# Fitting a helical minibinder to a bacterial heme-binding protein

How can two helices satisfy a surface that is both greasy and charged? This site on a bacterial heme-binding protein sets tryptophan, leucine and isoleucine side chains among lysines, carboxylates and exposed loop backbone. A binder has to cover nonpolar surface while giving partners to the polar groups it shields from water.

The target sequence is: MYQTYHLSHADALLIINTIRQELERDQKGAAIAVTDAHGELLAFLRTDGCKLPSVTIAINKAFTAAREQKESKTIGQSSLERPFPMTNFGDLRYTAWGGGVPICYQGNVIGAVGVSGLPEEEDMVYAQNGVNALNLDAK

The starting 69-residue minibinder is: SHRRRRKRRRFRERLPQVIEVMAANVDEFENDAEAAGEEGAEKVFEKFLRQMEATLSAFRAFVARLLAE

Predicted structure:
Amino acid sequence: MYQTYHLSHADALLIINTIRQELERDQKGAAIAVTDAHGELLAFLRTDGCKLPSVTIAINKAFTAAREQKESKTIGQSSLERPFPMTNFGDLRYTAWGGGVPICYQGNVIGAVGVSGLPEEEDMVYAQNGVNALNLDAK
Amino acid sequence: SHRRRRKRRRFRERLPQVIEVMAANVDEFENDAEAAGEEGAEKVFEKFLRQMEATLSAFRAFVARLLAE
């Protein structure tokens, strides 16, 4: 047996609140999901102005980033090159849409953030800003 | 039979989840295609089609397993 780092609910709430504040500053709505390293949901927020379909896909982006240990947009890039999507393994949560970002600490993925409701590049920026709010590199 | 009723229930529970993911794929496509402009929109269309195929393939696999039980 061995010890590992785990994203806390306090970390997840900090991510959520950071992204919420930035969305409100920009007068935009989105869905924000934070998962653990397994892709299981720790925290979720739908801000005002977000469409309902964005709820599920934000969760799926975070799940994908945690399970694949990379940005969900890279799955989308790979899908243009290969005909075998990850959903062939029977889990509908795998997605090729960008907006999922892994949370890395000391070479390990400890969780992920998913943002949905905006263009891919904006979703990615909000998600990355949420991760950056943890200041994990300074720890 | 009890088994058949359980299979119909599981199918009826999964179908809305598939439809919800498909609706989300449409929403993601609309957001990304609008932002991408003409040159980028073709890649977004192809990614959308791949994602819709993936969603349907996952559902087909589920149905196949359900029918084999």
């Amino acid at each position: 047996m061995y010890q590992t780092y785990h994203l806390s609910h306090a970390d997840a709430l900090l991510i959520i609140n950071t992204i919420r504040q930035e969305l409100e500053r920009d007068q935009k709505g989105a869905a924000i999901a934070v998962t653990d390293a397994h892709g299981e949901l720790l925290a979720f927020l739908r801000t005002d102005g977000c469409k309902l379909p964005s709820v599920t896909i934000a969760i799926n982006k975070a799940f994908t980033a945690a399970r694949e240990q990379k940005e969900s947009k890279t799955i989308g890039q790979s899908s243009l090159e290969r005909p075998f999507p990850m959903t062939n393994f029977g889990d509908l949560r795998y997605t090729a849409w960008g907006g999922g970002v892994p949370i890395c600490y000391q070479g390990n993925v400890i969780g992920a953030v998913g943002v949905s409701g905006l263009p891919e590049e904006e979703d990615m920026v909000y998600a990355q800003n949420g991760v950056n709010a943890l200041n994990l590199d300074a720890k | 039979s009890h088994r058949r009723r359980r299979k119909r229930r599981r199918f009826r529970e999964r179908l809305p989840q598939v439809i919800e993911v498909m609706a989300a794929n449409v929403d993601e496509f609309e957001n990304d295609a609008e932002a991408a402009g003409e040159e980028g929109a073709e890649k977004v269309f192809e990614k959308f089609l791949r994602q819709m195929e993936a969603t349907l393939s996952a559902f087909r696999a589920f149905v196949a397993r359900l029918l084999a039980e």

All structures and binding effects here are computed, so however reasonable they look, none has been measured. Each mutant is made from the best design so far, the incumbent, and compared with it. Changes always refer to binder residues.

## E28→H, Q51→F and A58→L

What happens when one change in the first helix joins two in the second? The result is a large predicted loss, with no reliable binding pose.

In the starting design, E28 lies against target I57 and W97, forms a salt bridge with K61 and hydrogen-bonds to S116. Binder Q51 hydrogen-bonds to the backbone of target A96, and binder A58 touches target T87. Histidine lacks glutamate's negative charge and phenylalanine lacks glutamine's amide, but the blame cannot be divided among three simultaneous changes.

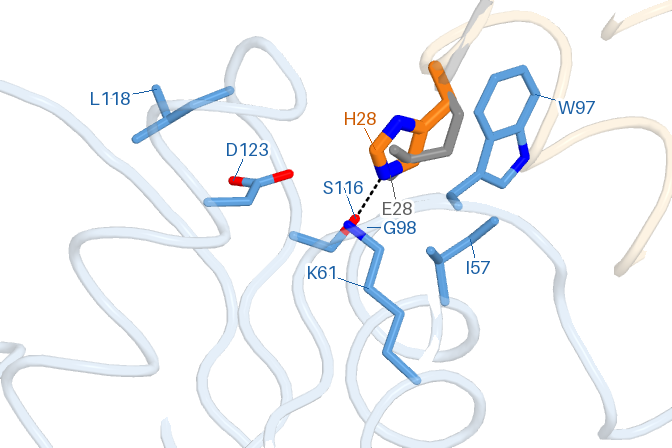
E28→H is shown near target I57, K61, W97 and S116, with the old side chain gray, the new one orange and target residues blue. Each close-up shows one of several predicted models, with close polar atoms joined by dashes; the discussion ignores those that don't recur across predictions.

## D32→E

Does one extra methylene in the first helix matter? It does: this mutant is predicted to bind worse.

Both acids hydrogen-bond to the backbone of target E120 while sitting near its like charge. Glutamate also reaches target W97, but other contacts shift, and the binder's N31 leaves target L118 while its Q51 leaves W97. The longer acid may disturb its neighbours without relieving the repulsion.

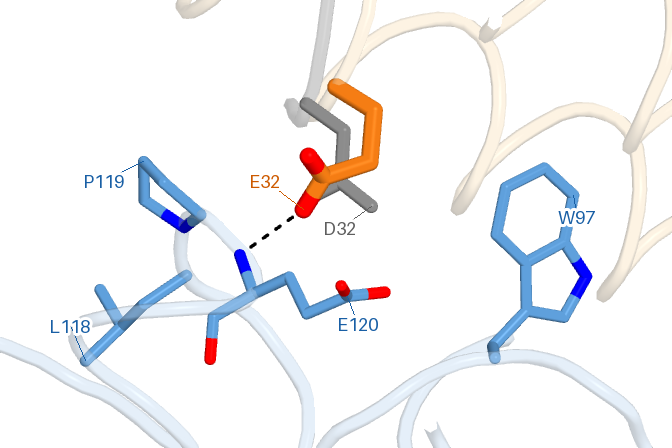
D32→E is shown with target W97, L118, P119 and E120.

## F29→Y and A58→H

What about a polar ring on each helix? The pair brings a predicted gain and becomes the incumbent.

Binder F29 only grazes target W97, whereas tyrosine rests against it. At binder position 58, alanine's contact with target T87 gives way to histidine's contacts with the loop of G90, D91 and L92. The added coverage plausibly outweighs binder A54's lost contacts with target P85 and T87, though neither change is tested alone.

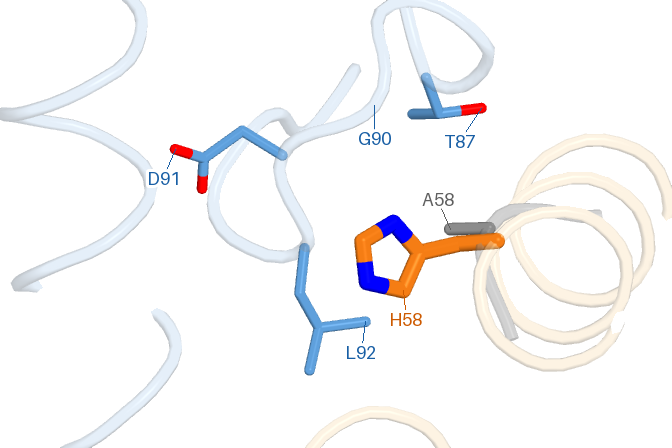
A58→H is shown with target T87, G90, D91 and L92.

## D27→E, D32→S and T55→A

Suppose one acid grows, another becomes serine, and a threonine shrinks? This mutant scores above the incumbent, and all three changes are carried forward.

In the preceding model, binder D27 touches target P53; glutamate reaches K51 as well. Binder S32 keeps the hydrogen bond to the backbone of target E120 without placing a negative charge beside it. Binder A55 gives up only a marginal contact with target L92, and binder V44 now meets W97. Relief of repulsion is an attractive explanation, but the credit belongs to the set.

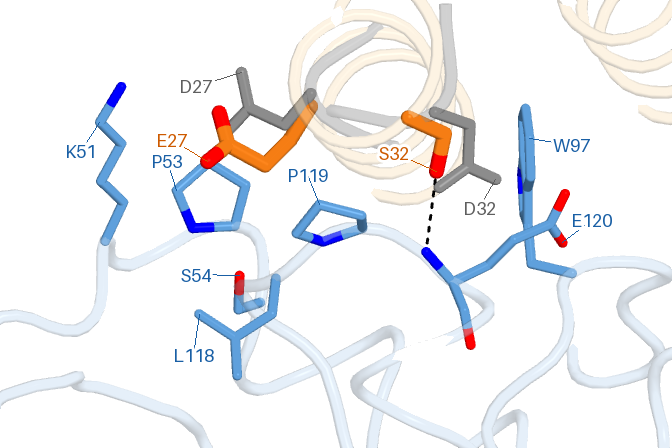
D32→S and D27→E are shown with target K51, P53, S54, W97 and E120.

## A24→G

What does removing a single methyl group from the first helix do? It gives a predicted gain, and this mutant takes over as incumbent.

Alanine rests on target I57, while glycine just brushes I57 and P53. Meanwhile, binder V21 gains contact with target L92. Glycine usually costs a helix some stability, but here the missing methyl may let the helix settle more comfortably against the target.

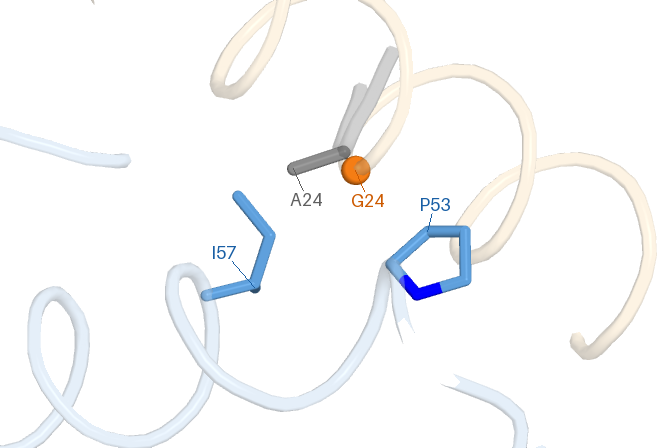
A24→G is shown with target P53 and I57.

## E53→A

Does the second helix need this glutamate? The mutant scores level with the incumbent and is not adopted.

Neither side chain keeps a lasting contact with the target. Binder A54 picks up a contact with target T87, with no evident benefit.

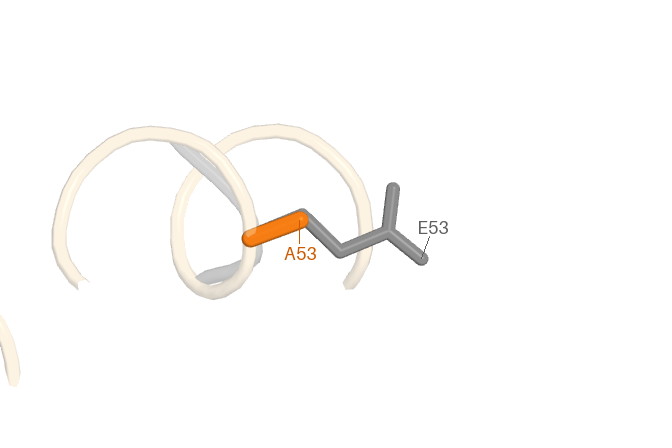
E53→A is shown, with no target residue near enough to draw.

## A41→R

Would an added positive charge in the second helix register? Predicted binding is essentially unchanged, so the incumbent stays.

Like alanine, the arginine finds no steady partner on the target, which probably leaves its charge to the solvent.

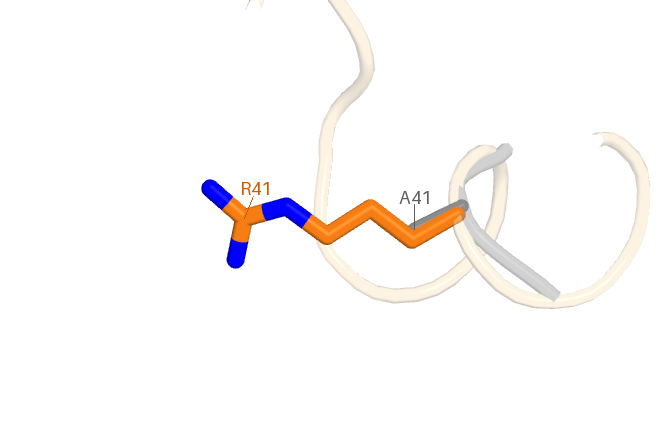
A41→R is shown, with no target residue close enough to appear.

## E28→Y

Can tyrosine stand in for glutamate in the first helix? This mutant scores far below the incumbent and has no dependable pose.

Tyrosine might seem suited to target I57 and W97, and glutamate does lie near the like-charged D123. Yet the ring is bulkier and cannot supply the salt bridge to target K61. Because this change comes alone, the loss can be assigned to binder position 28.

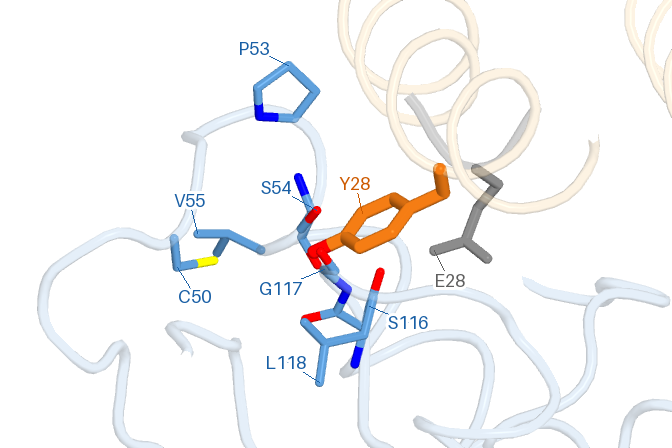
E28→Y, overlaid on the earlier design's pose, is shown with target P53, S54, S116 and L118.

## V21→G, N31→D and H58→Q

How do a glycine, an acid and an amide fare together? They are predicted to bind far worse, and no convincing complex emerges.

In the incumbent, V21 and H58 both lean on target L92, while N31 touches target L118 and hydrogen-bonds to the backbone of G117. Glycine removes a side chain, glutamine removes a ring, and aspartate cannot donate a hydrogen bond as asparagine can. Any of these could contribute.

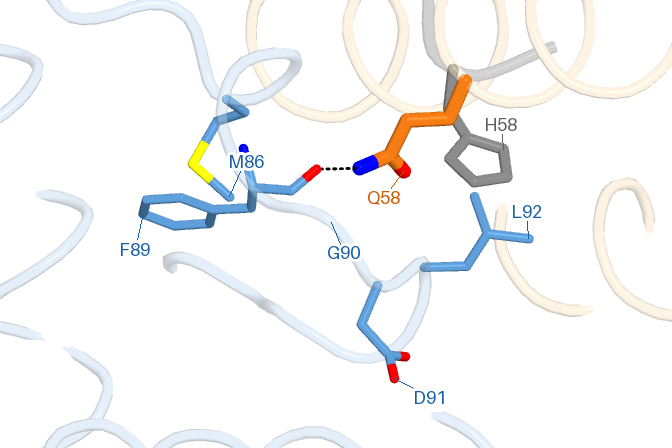
H58→Q is shown with target M86, F89, G90, D91 and L92.

## E38→P and A41→R

What if a proline accompanies the arginine? The score shows no real difference, and the incumbent remains.

Neither position holds onto the target before or after. Proline may be tolerated because it falls near the start of the second helix, where its missing backbone hydrogen matters less.

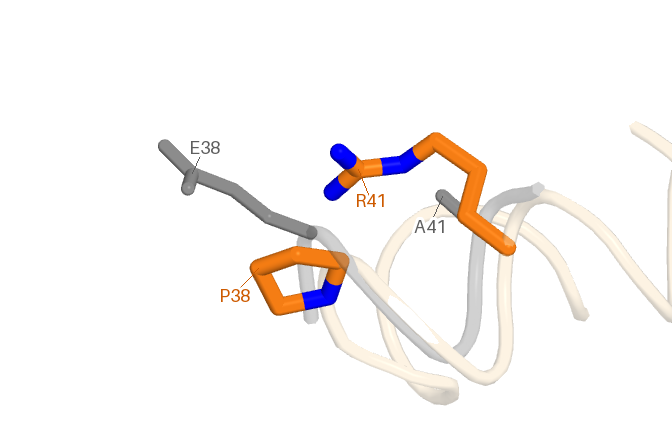
E38→P and A41→R are shown, with no target residue within drawing range.

## Q17→I, N25→L and A54→W

What comes of three more hydrophobic side chains? The mutant is inferior by the score.

Binder W54 spreads over target I75, S79, P85, T87 and A96, far more than alanine reaches. However, leucine at binder position 25 forfeits asparagine's hydrogen bond to target W97, and binder V21 loses target L92. Position 17 only skims L92 either way. The new coverage seems not to repay these losses, although tryptophan's own effect is unknown.

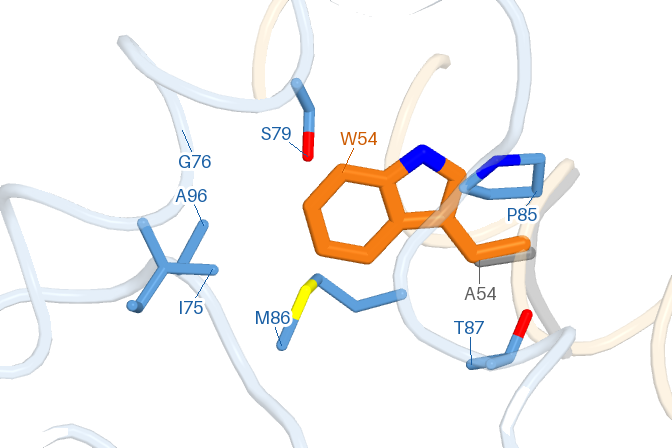
A54→W is shown with target I75, S79, P85, T87 and A96.

## E28→L, K47→L and R50→Q

What follows when three charged residues become neutral? A large predicted loss follows, and the binder's placement becomes uncertain.

The incumbent's E28 pairs with target K61, and its K47 pairs with target E120 while lying along W97. Leucine can offer nonpolar contact but neither salt bridge. Binder R50, which rests on target L80, is also shortened, so the result cannot be pinned on one change.

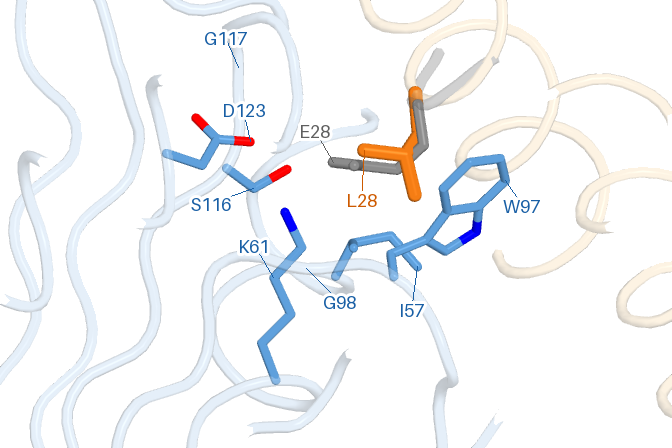
E28→L, superimposed on the earlier design's pose, is shown with target I57, K61, W97 and S116.

## V21→N

How does an amide compare with valine in the first helix? It scores below the incumbent.

Valine presses against target L92, whereas asparagine hydrogen-bonds to that residue's backbone. Binder R50 also gains a hydrogen bond to the backbone of target G76. These bonds apparently fail to replace the nonpolar contact, perhaps because polar groups must shed water to form them.

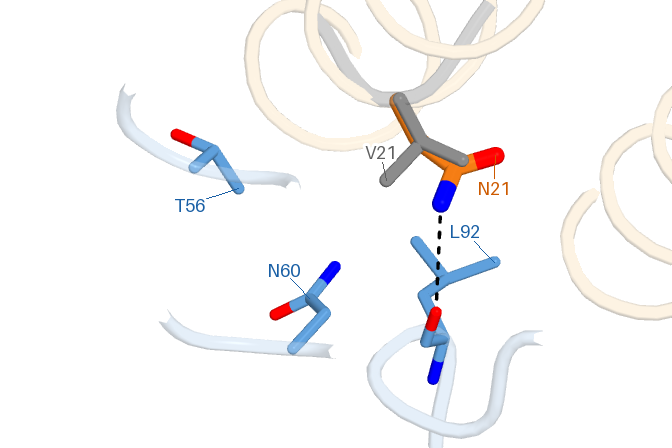
V21→N is shown with target T56, N60 and L92.

## V21→M, S32→R and H58→L

Do methionine, arginine and leucine suit these positions? Together they are far inferior by the score, without a trustworthy pose.

The incumbent meets target L92 with V21 and H58, and the backbone of target E120 with S32. Greasy residues near leucine and a positive charge near glutamate sound reasonable, so those contacts do not explain the loss. Poor shape fit is one possibility.

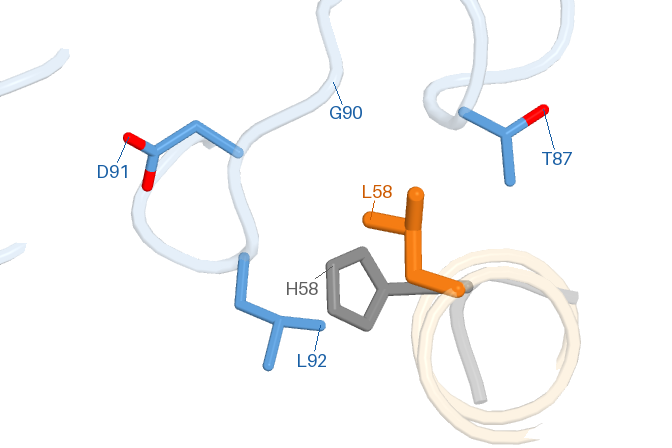
H58→L is shown with target T87, G90, D91 and L92.

## G24→H and E28→P

What do histidine and proline do one turn apart in the first helix? The mutant is predicted to bind far worse, with no well-defined docking.

Histidine adds bulk where glycine sits close to target P53 and I57. Proline removes the carboxylate that serves target K61 and S116, and may kink the helix too. Either could be enough.

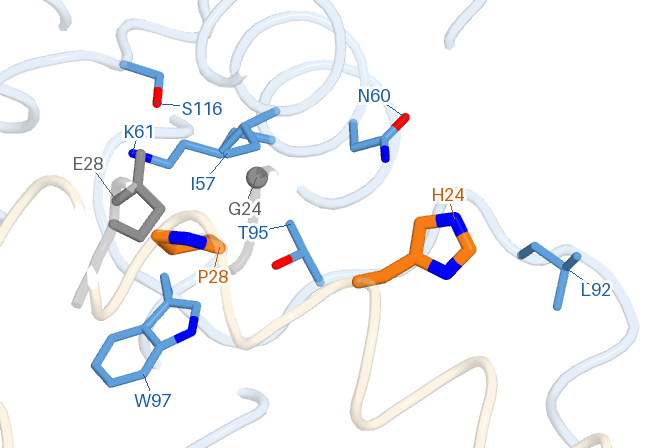
E28→P and G24→H are shown with target I57, N60, K61, W97 and S116.

## E28→F

Does a ring without tyrosine's hydroxyl behave differently? It too brings a large predicted loss and no credible pose.

Phenylalanine can neither pair with target K61 nor hydrogen-bond to S116. Two isolated changes now suggest that aromatic bulk cannot replace this glutamate, despite the nearby target I57 and W97.

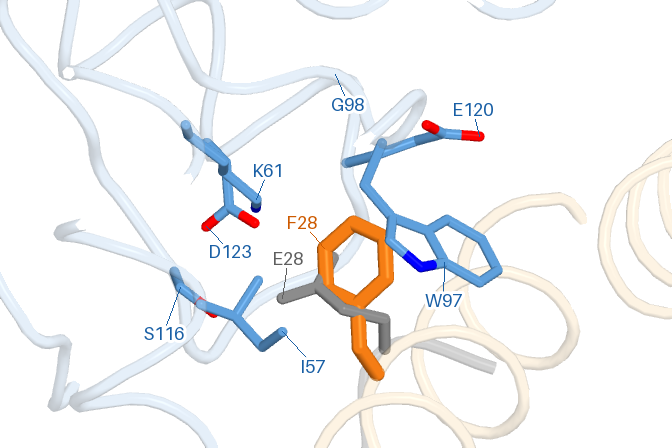
E28→F, placed on the earlier design's pose, is shown with target I57, K61, W97 and S116.

## N25→D, E28→N and K47→R

What if every replacement stays polar? This mutant scores far below the incumbent, although it does retain a pose.

Binder D25 still hydrogen-bonds to target W97, and binder R47 keeps both the W97 contact and the salt bridge to target E120. Binder N28 still touches W97, but offers target K61 only a hydrogen bond and loses I57 and S116. New contacts with target P53 and S54 do not compensate. Position 28 is the likeliest cause, suggesting that charge and reach both matter there.

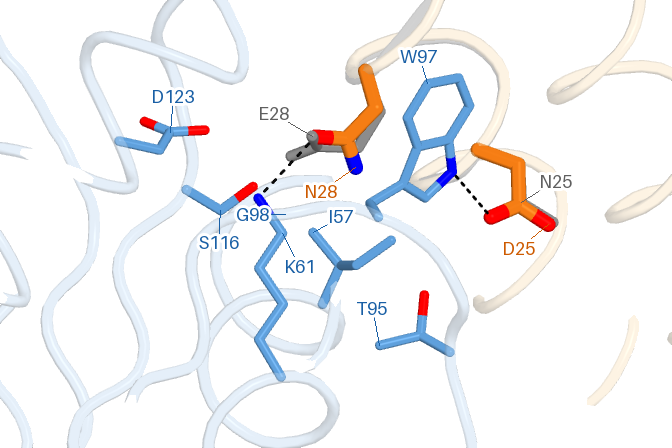
E28→N and N25→D are shown with target I57, K61, W97 and S116.

## E27→Q

Does this first-helix glutamate need its charge? The mutant is about equal by the score, and the incumbent is kept.

Glutamine lies against target K51 and P53 just as glutamate does, and binder H58 adds a contact with target G90. The side chain seems to contribute mainly its shape.

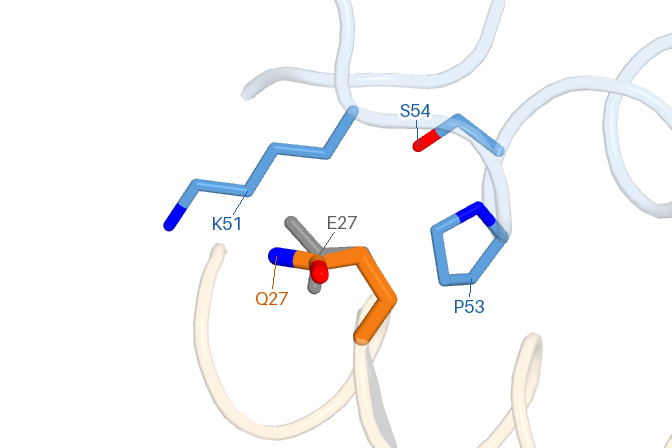
E27→Q is shown with target K51, P53 and S54.

## What this target asks of a binder

The best design carries A24→G, D27→E, F29→Y, D32→S, T55→A and A58→H. It is predicted to bind far better than the start, with a confidently modelled interface.

Its sequence is: SHRRRRKRRRFRERLPQVIEVMAGNVEEYENSAEAAGEEGAEKVFEKFLRQMEAALSHFRAFVARLLAE

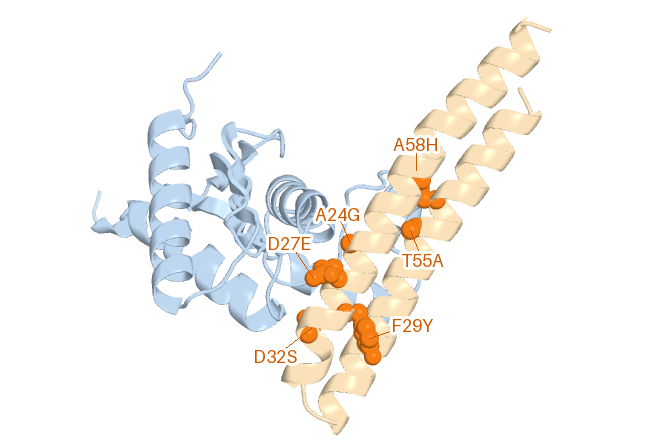
The final complex is shown with the target pale blue, the binder pale orange and side chains that differ from the start as orange spheres.

Above all, the predictions favor glutamate at binder position 28, reaching past target I57 and W97 to K61 and S116. Every mutant replacing it suffers a large predicted loss. Target W97 is further surrounded by binder N25, V44, K47, F48 and Q51, with K47 also pairing with target E120. Target L92 is covered by binder V18, V21 and H58, and nonpolar valine is preferred to asparagine at 21.

Along the first helix, the predictions favor glycine over alanine at 24 and accept glutamate or glutamine at 27. Binder N31 and the small, neutral S32 hydrogen-bond to target backbone at G117 and E120, although S32, like H58, is supported only in combination with other changes.

The models argue against aromatic rings at 28, a longer acid at 32, and trading established contacts for extra hydrophobic bulk. The changes tried at 38, 41 and 53, which have no steady hold on the target, make little predicted difference.